Sequence substitutions in a minibinder against a PaaX-like Cas2-like domain protein

The target is the transcriptional repressor PaaX-like central Cas2-like domain-containing protein from a Verrucomicrobiota bacterium.

Target sequence: MANGPLRCTGGENAHRQQLWRYLRERGFGYLQNSVWISPDPLKEEHQIIAGGKINVESLILLEARPCAGESDEQIVAGAWDFQRINRGYSQHLKVLAQRPTGGLRSETAAKTLRRWAVAEREAWLNAITKDPLLPQRILPPSYLGKRAWQRRKEILQEAGKALQTFKPRVASR

Starting minibinder: MIFAFDLEDRDIVTFPLGGHRIEVTFTPEARSALTDLDAPVRVRLLDDDGDDLDDPVLEFSARVRR

The predicted pose of the binder on its target:
């Protein structure tokens, strides 16, 4: 995450990184401008403001409720552009489904696989760089990231199994 | 919902939420975090042009840090 451009010291950066990790571990998602949000009620306020081993004196906690007719999911969805996040994951899922399934017996097949691998990595990086990786409990039901992460794992495992069924070149030694 | 603000030396923070921009202004009382006060923050809900919205989407209450 980019820091403010005017003053940046090792001590201030280290403290802020510790504080941000502390908040993330307690289920907070980052919004913008050093503002964090959690769907949890203030039952854990004492744990958050106690700080454990880190200094949390710079934090101010506010409790907020959606006004009548609003939901936590609607408000959270507006804070992050989940349509854009999901488009990235959807494009990546399409690229995964286009994996070449032919053998690696020709230069043309190898080139096709390499092009796919580059496209897959680019689509993956494009998708995950837009995703703040929020805690599960504040993700909308339409969130595609979980499916994309799982499907990628499956496709990479399938590629590994396919390579194992080829007779590998015999290495003399 | 709980919001945590790491203010440093700022009195005013703006962030996106609910399809809107929210501006929170911390009074000196809220920044001192003294305790037995209902130290209000001023909350403005803004449209894309920076104008106030009439209908709030969130209610805020301050919690005093210990």
């Amino acid at each position: 995450m980019a820091n403010g451009p005017l003053r940046c010291t090792g001590g201030e950066n280290a403290h802020r990184q510790q504080l941000w990790r502390y908040l993330r571990e307690r289920g907070f998602g980052y919004l913008q401008n050093s503002v964090w949000i959690s769907p949890d009620p203030l039952k854990e306020e004492h744990q958050i403001i106690a700080g454990g081993k880190i200094n949390v004196e710079s934090l101010i906690l506010l409790e907020a409720r959606p006004c009548a007719g609003e939901s936590d999911e609607q408000i959270v969805a507006g804070a992050w552009d989940f349509q854009r996040i999901n488009r990235g994951y959807s494009q990546h899922l399409k690229v995964l489904a286009q994996r070449p399934t032919g053998g690696l017996r020709s230069e043309t097949a190898a080139k096709t696989l390499r092009r796919w691998a580059v496209a897959e990595r680019e689509a993956w990086l494009n998708a995950i760089t837009k995703d703040p990786l929020l805690p599960q409990r504040i993700l909308p039901p339409s969130y595609l990231g979980k499916r994309a992460w799982q499907r990628r794992k499956e496709i990479l495992q399938e590629a590994g199994k396919a390579l194992q069924t080829f007779k590998p070149r015999v290495a003399s030694r | 919902m709980i919001f945590a603000f790491d203010l440093e030396d700022r009195d005013i923070v703006t962030f996106p939420l609910g399809g809107h921009r929210i501006e929170v202004t911390f009074t000196p009382e809220a920044r001192s975090a003294l305790t037995d006060l209902d130290a209000p923050v001023r909350v403005r809900l803004l449209d894309d042009d920076g104008d106030d919205l009439d209908d709030p989407v969130l209610e805020f209450s301050a919690r005093v840090r210990r």

All structures and substitution effects here are computed predictions, not measurements.

1. F26L reduces predicted binding. The binder's loop residue F26 rests against target I60 and L62, whereas the smaller leucine reaches only I60, probably covering this hydrophobic patch less well. Binder R10 also loses its hydrogen bond to target N33. The starting design remains the current lead.

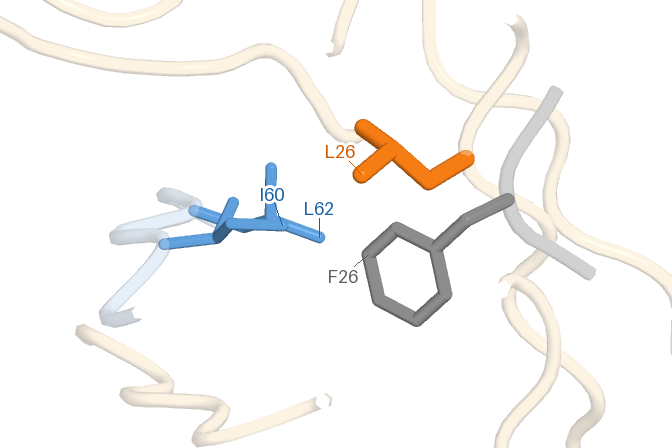
F26L beside target I60 and L62, with the old side chain gray, the new one orange and target residues blue. Here and below, any dashes link polar atoms that lie close in one sampled model; some don't hold up in repeat predictions, and the text doesn't count them.

2. A62E is predicted to stabilize the complex. The loop alanine only grazes target L62, and glutamate makes no lasting contact, so any benefit is probably indirect. Binder I2, V57 and S61 gain packing against target L61, E70 and E63, respectively, although binder F26 leaves target L62. This mutant becomes the current lead.

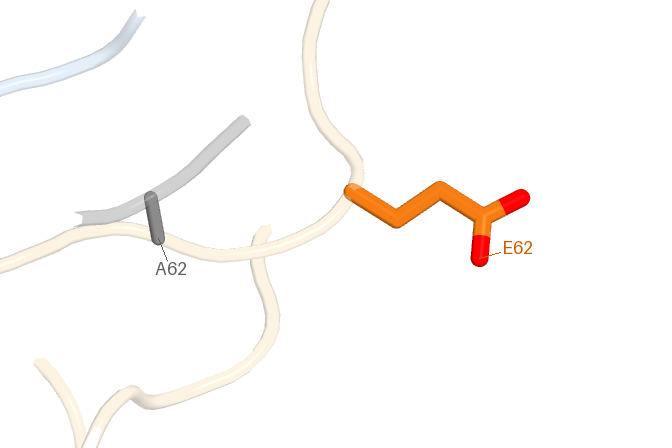
A62E, with the old binder overlaid on the new pose and no target residue close enough to draw.

3. R63L is predicted to bind more weakly. Neither side chain does more than brush the target at this loop position, but the binder's neighboring residues suffer: S61 and V64 lose packing, and R65 loses its backbone hydrogen bond to target L61. Leucine may disturb how the tail lies, and it is not kept.

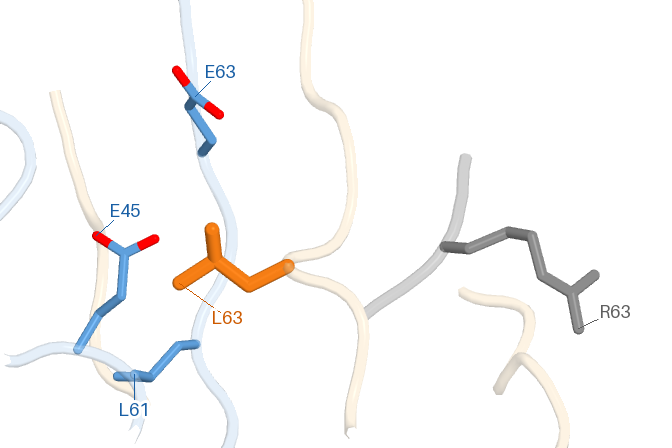
R63L near target E45, L61 and E63, with the old binder overlaid on the new pose.

4. With I2T+F15L, predicted binding is reduced. In the binder's first strand, threonine trades packing on target P41, L42 and E63 for hydrogen bonds to the backbone of target D40 and L42. In the second strand, leucine still touches target L31 and V35, though it offers less surface than phenylalanine. Either substitution could be responsible, and the current lead stands.

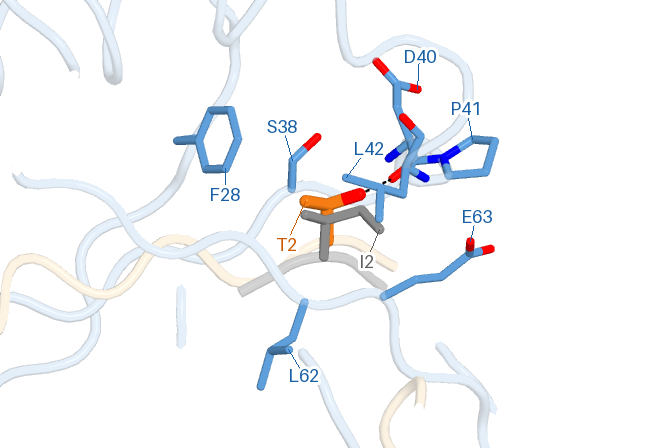
I2T among target F28, S38, D40, P41, L42 and E63.

5. V64W+R65W is predicted to destabilize the complex. In the binder's tail, position 64 moves from target I60 to L62, while W65 keeps the backbone bond to target L61 and spreads over E45, I49, L61 and E63. The added contact does not explain the loss, though two bulky rings may be hard to accommodate. Both are dropped.

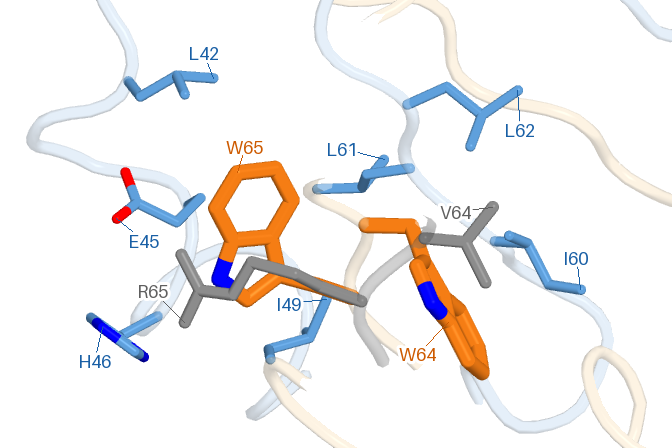
V64W+R65W near target E45, I49, I60, L61 and L62.

6. D6N+L17M lowers predicted binding. The binder's loop residue 6 loses its charge but keeps its hydrogen bonds to target S34 and S58 and adds packing on L19. In the second strand, methionine retains leucine's contacts with target L31, I75 and A79 but misses I37. Lost charge or a looser hydrophobic fit could matter, and neither substitution is kept.

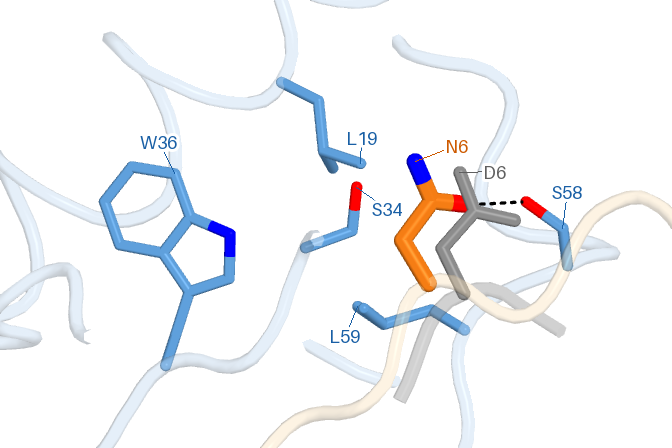
D6N near target L19, S34 and S58.

7. With I2T+T35F, predicted binding is improved. Threonine again hydrogen-bonds to the backbone of target D40 and L42, this time keeping its packing on L42 as well as F28. Binder M1 gains a backbone hydrogen bond to target D72, while loop position 35 has no persistent contact before or after. I2T has now appeared in both a gain and a loss, so its own contribution is unresolved. Both substitutions enter the current lead.

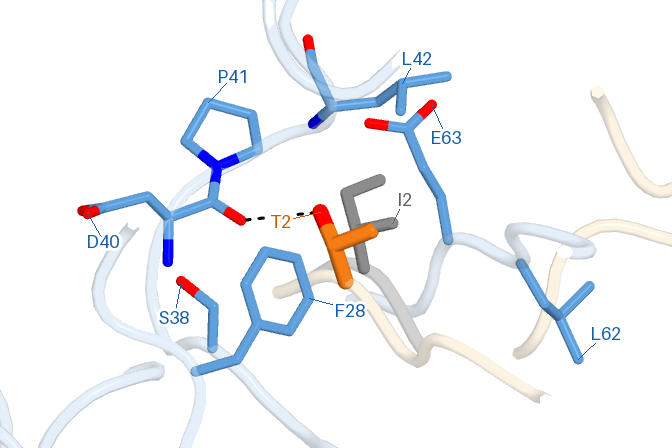
I2T near target F28, S38, D40, P41 and L42.

8. M1Q+F5D sharply reduces predicted binding. In the current lead's first strand, M1 nestles among target P39, A64, P66, D72, I75 and V76, and F5 lies against V35 and L62. The mutant cannot be placed reliably, so its contacts are unknown. Putting polar or charged groups on these largely nonpolar surfaces is a plausible cause, and the pair is discarded.

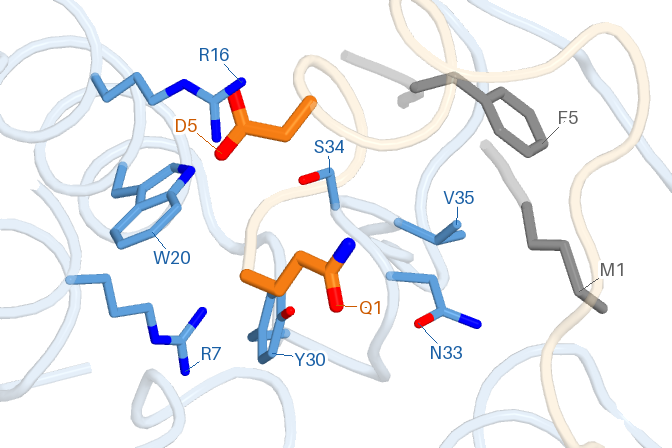
M1Q+F5D overlaid on the earlier design's pose, with target residues including R16, W20, S34 and V35.

9. S61T is predicted to bind more weakly. This binder loop residue keeps its backbone hydrogen bond to target E63 but stops packing against it, perhaps because the branched side chain fits less easily. Binder D6 gains a salt bridge to target R16, while binder M1 and L17 lose contacts with target D72 and A79, respectively. Serine stays.

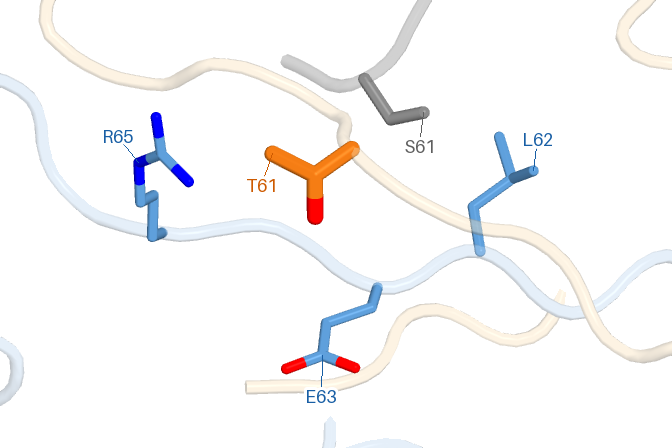
S61T beside target L62, E63 and R65.

10. R63L, now made in the updated lead, is predicted to destabilize the complex substantially. Leucine packs on target I60 and L62, where arginine made only glancing contact with L62. However, binder M1, A4 and L17 lose contacts with target D72, L23 and I37, respectively, suggesting that the local gain unsettles the wider interface. Arginine is retained.

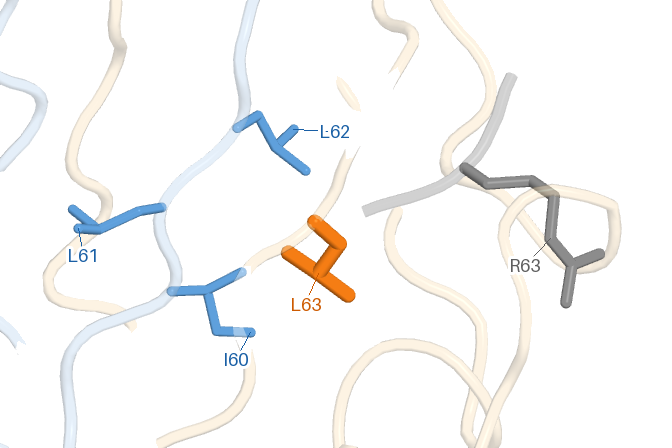
R63L near target I60, L61 and L62, with the old binder overlaid on the new pose.

11. Predicted binding falls steeply with A30L+F60I. Leucine at binder loop position 30 makes firmer contact with target I60 than alanine does. In the binder's fifth strand, however, F60 packs on target L62 and A64, which isoleucine merely skims. Losing the ring's reach is the likelier cause, although the pair does not isolate it. The current lead is unchanged.

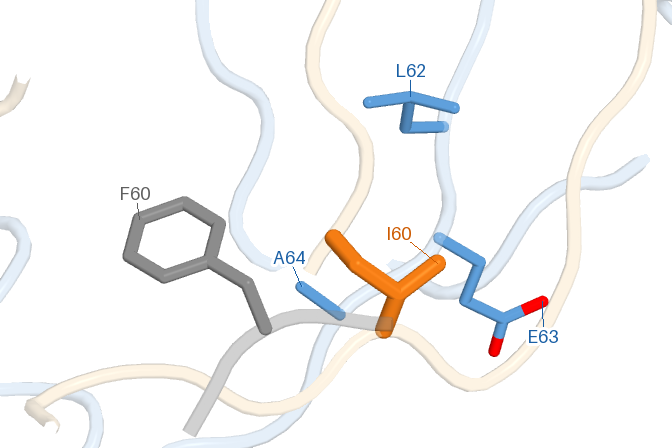
F60I beside target L62, E63 and A64.

12. P16D+G18A+R65T is predicted to bind more tightly. In the binder's second strand, D16 replaces proline's packing on target Q32 with a backbone hydrogen bond, possibly helped by the amide hydrogen that proline lacks. Loop residue A18 lightly touches target I75, where glycine had no stable contact. T65 preserves arginine's packing on target L42 and backbone bond to L61. No single substitution can be credited, and all three are carried forward.

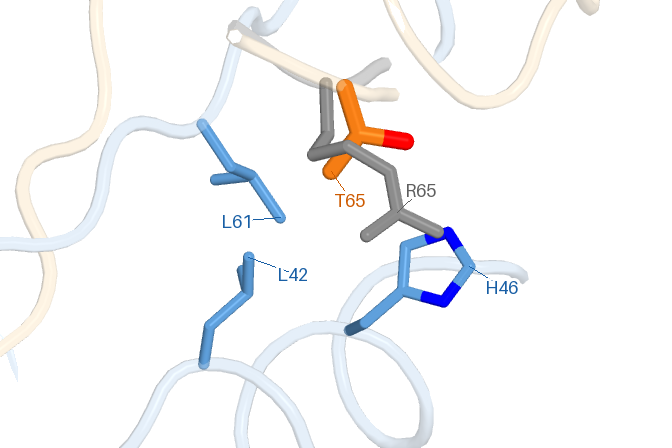
R65T near target L42, H46 and L61.

13. R10G greatly weakens predicted binding. The binder's arginine hydrogen-bonds to the backbone of target N33, whereas glycine has no side chain to do so and may also loosen the loop. Binder V13 picks up packing on target N33 and V35, but binder F3, V24 and V57 lose contacts. R10 stays in the current lead.

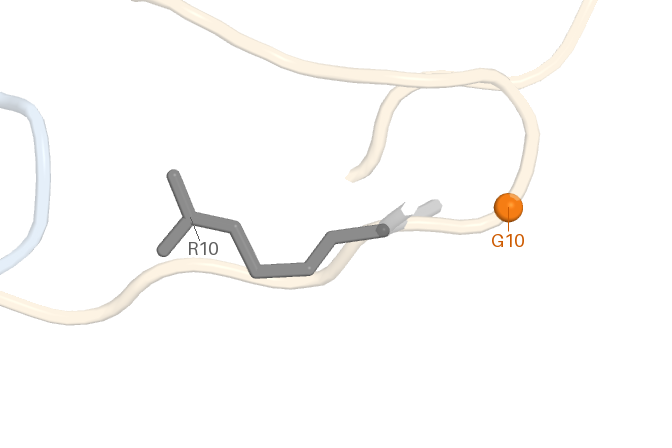
R10G, with the old binder overlaid on the new pose and no target residue near enough to show.

14. F3M+A4M reduces predicted binding. Both first-strand residues keep their backbone bonds to the target. M3 retains target I37 but loses the ring's packing on L31 and A64, while M4 extends beyond target F28 to L23, L59 and L61. The extra reach may fail to repay the lost aromatic packing, or may itself crowd the interface. Neither is adopted.

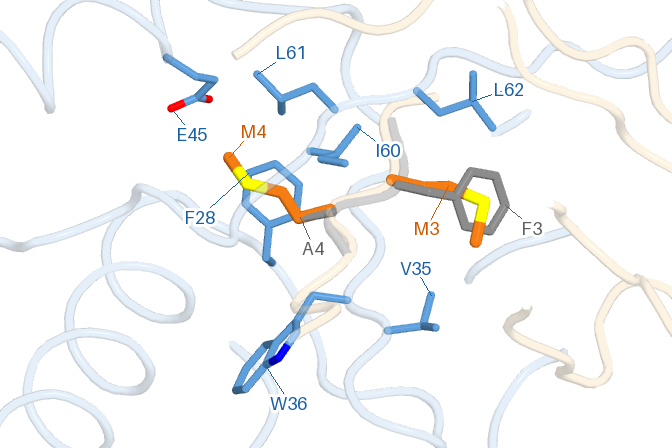
F3M+A4M among target residues including F28, W36, L61 and L62.

15. F60Q is predicted to bind far more weakly. The binder's ring no longer covers target L62 and A64, and polar glutamine only grazes L62 and E63. This single substitution supports the reading of mutant 11, that the position needs a large hydrophobic side chain. Phenylalanine is kept.

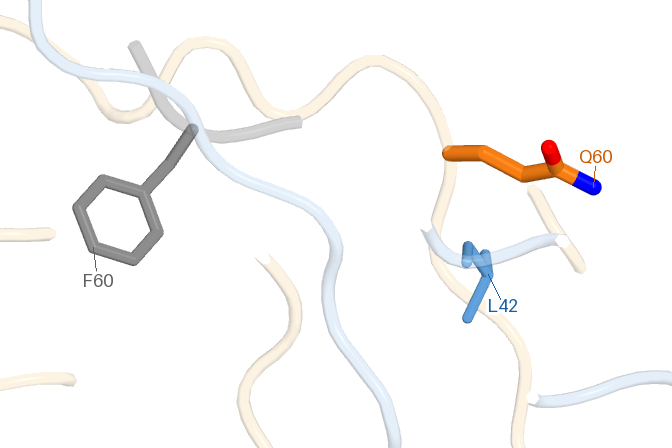
F60Q with target L42, the old binder overlaid on the new pose.

16. L34E+V57A+T65N is predicted to destabilize the complex. Of these binder loop positions, 34 has no lasting target contact either way, and N65 reproduces threonine's contacts with target L42 and L61. A57 keeps the backbone bond to target C67 but loses valine's packing on A68. That loss may contribute, though the effects cannot be separated, and the current lead stands.

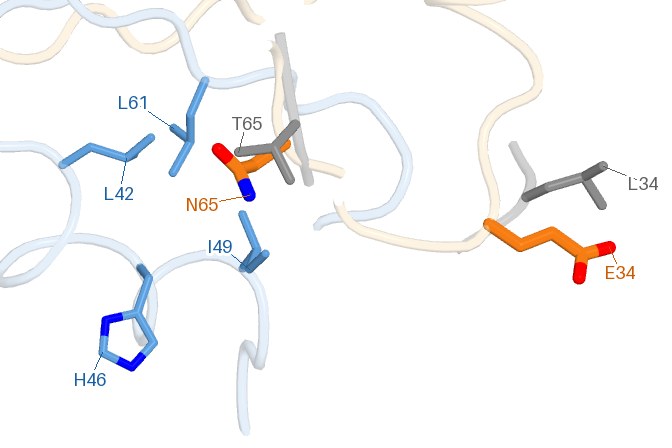
T65N, shown as part of the mutant with L34E, near target L42, H46, I49 and L61.

The best design overall is mutant 12, which carries I2T+P16D+G18A+T35F+A62E+R65T. It is predicted to bind much more tightly than the starting design, with a confidently modelled interface.

Final minibinder: MTFAFDLEDRDIVTFDLAGHRIEVTFTPEARSALFDLDAPVRVRLLDDDGDDLDDPVLEFSERVTR

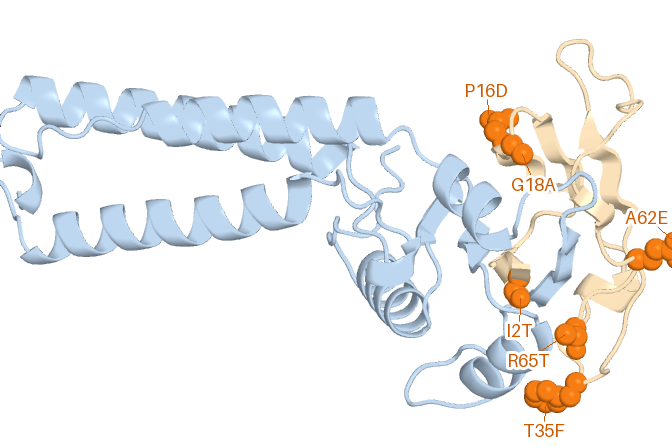
The final complex, with the target pale blue, the binder pale orange and side chains that differ from the start as orange spheres.

Against this target, the predictions favor a binder that combines backbone pairing with well-fitted hydrophobic side chains. Binder residues 1 to 6 hydrogen-bond along target S34 to D40 and I60 to A64, while binder V57, E59, S61 and T65 pair with target C67, R65, E63 and L61. The clearest side-chain preferences are F60 over target L62 and A64, F26 near target I60, and R10 reaching the backbone of target N33. Binder R63 and the small S61 are also preferred to the replacements tried.

Evidence from combined substitutions is less direct, but favors keeping binder M1, F3, F5, F15 and L17 hydrophobic against the surface formed by target L31, V35, I37, L62 and I75. The polar binder residues T2, D16 and T65 fit where backbone hydrogen bonds are available, and E62 helps without a steady contact of its own. The predictions argue against shrinking the aromatic anchors or making them polar, removing R10's side chain, and loading the tail with hydrophobic bulk simply to add contact.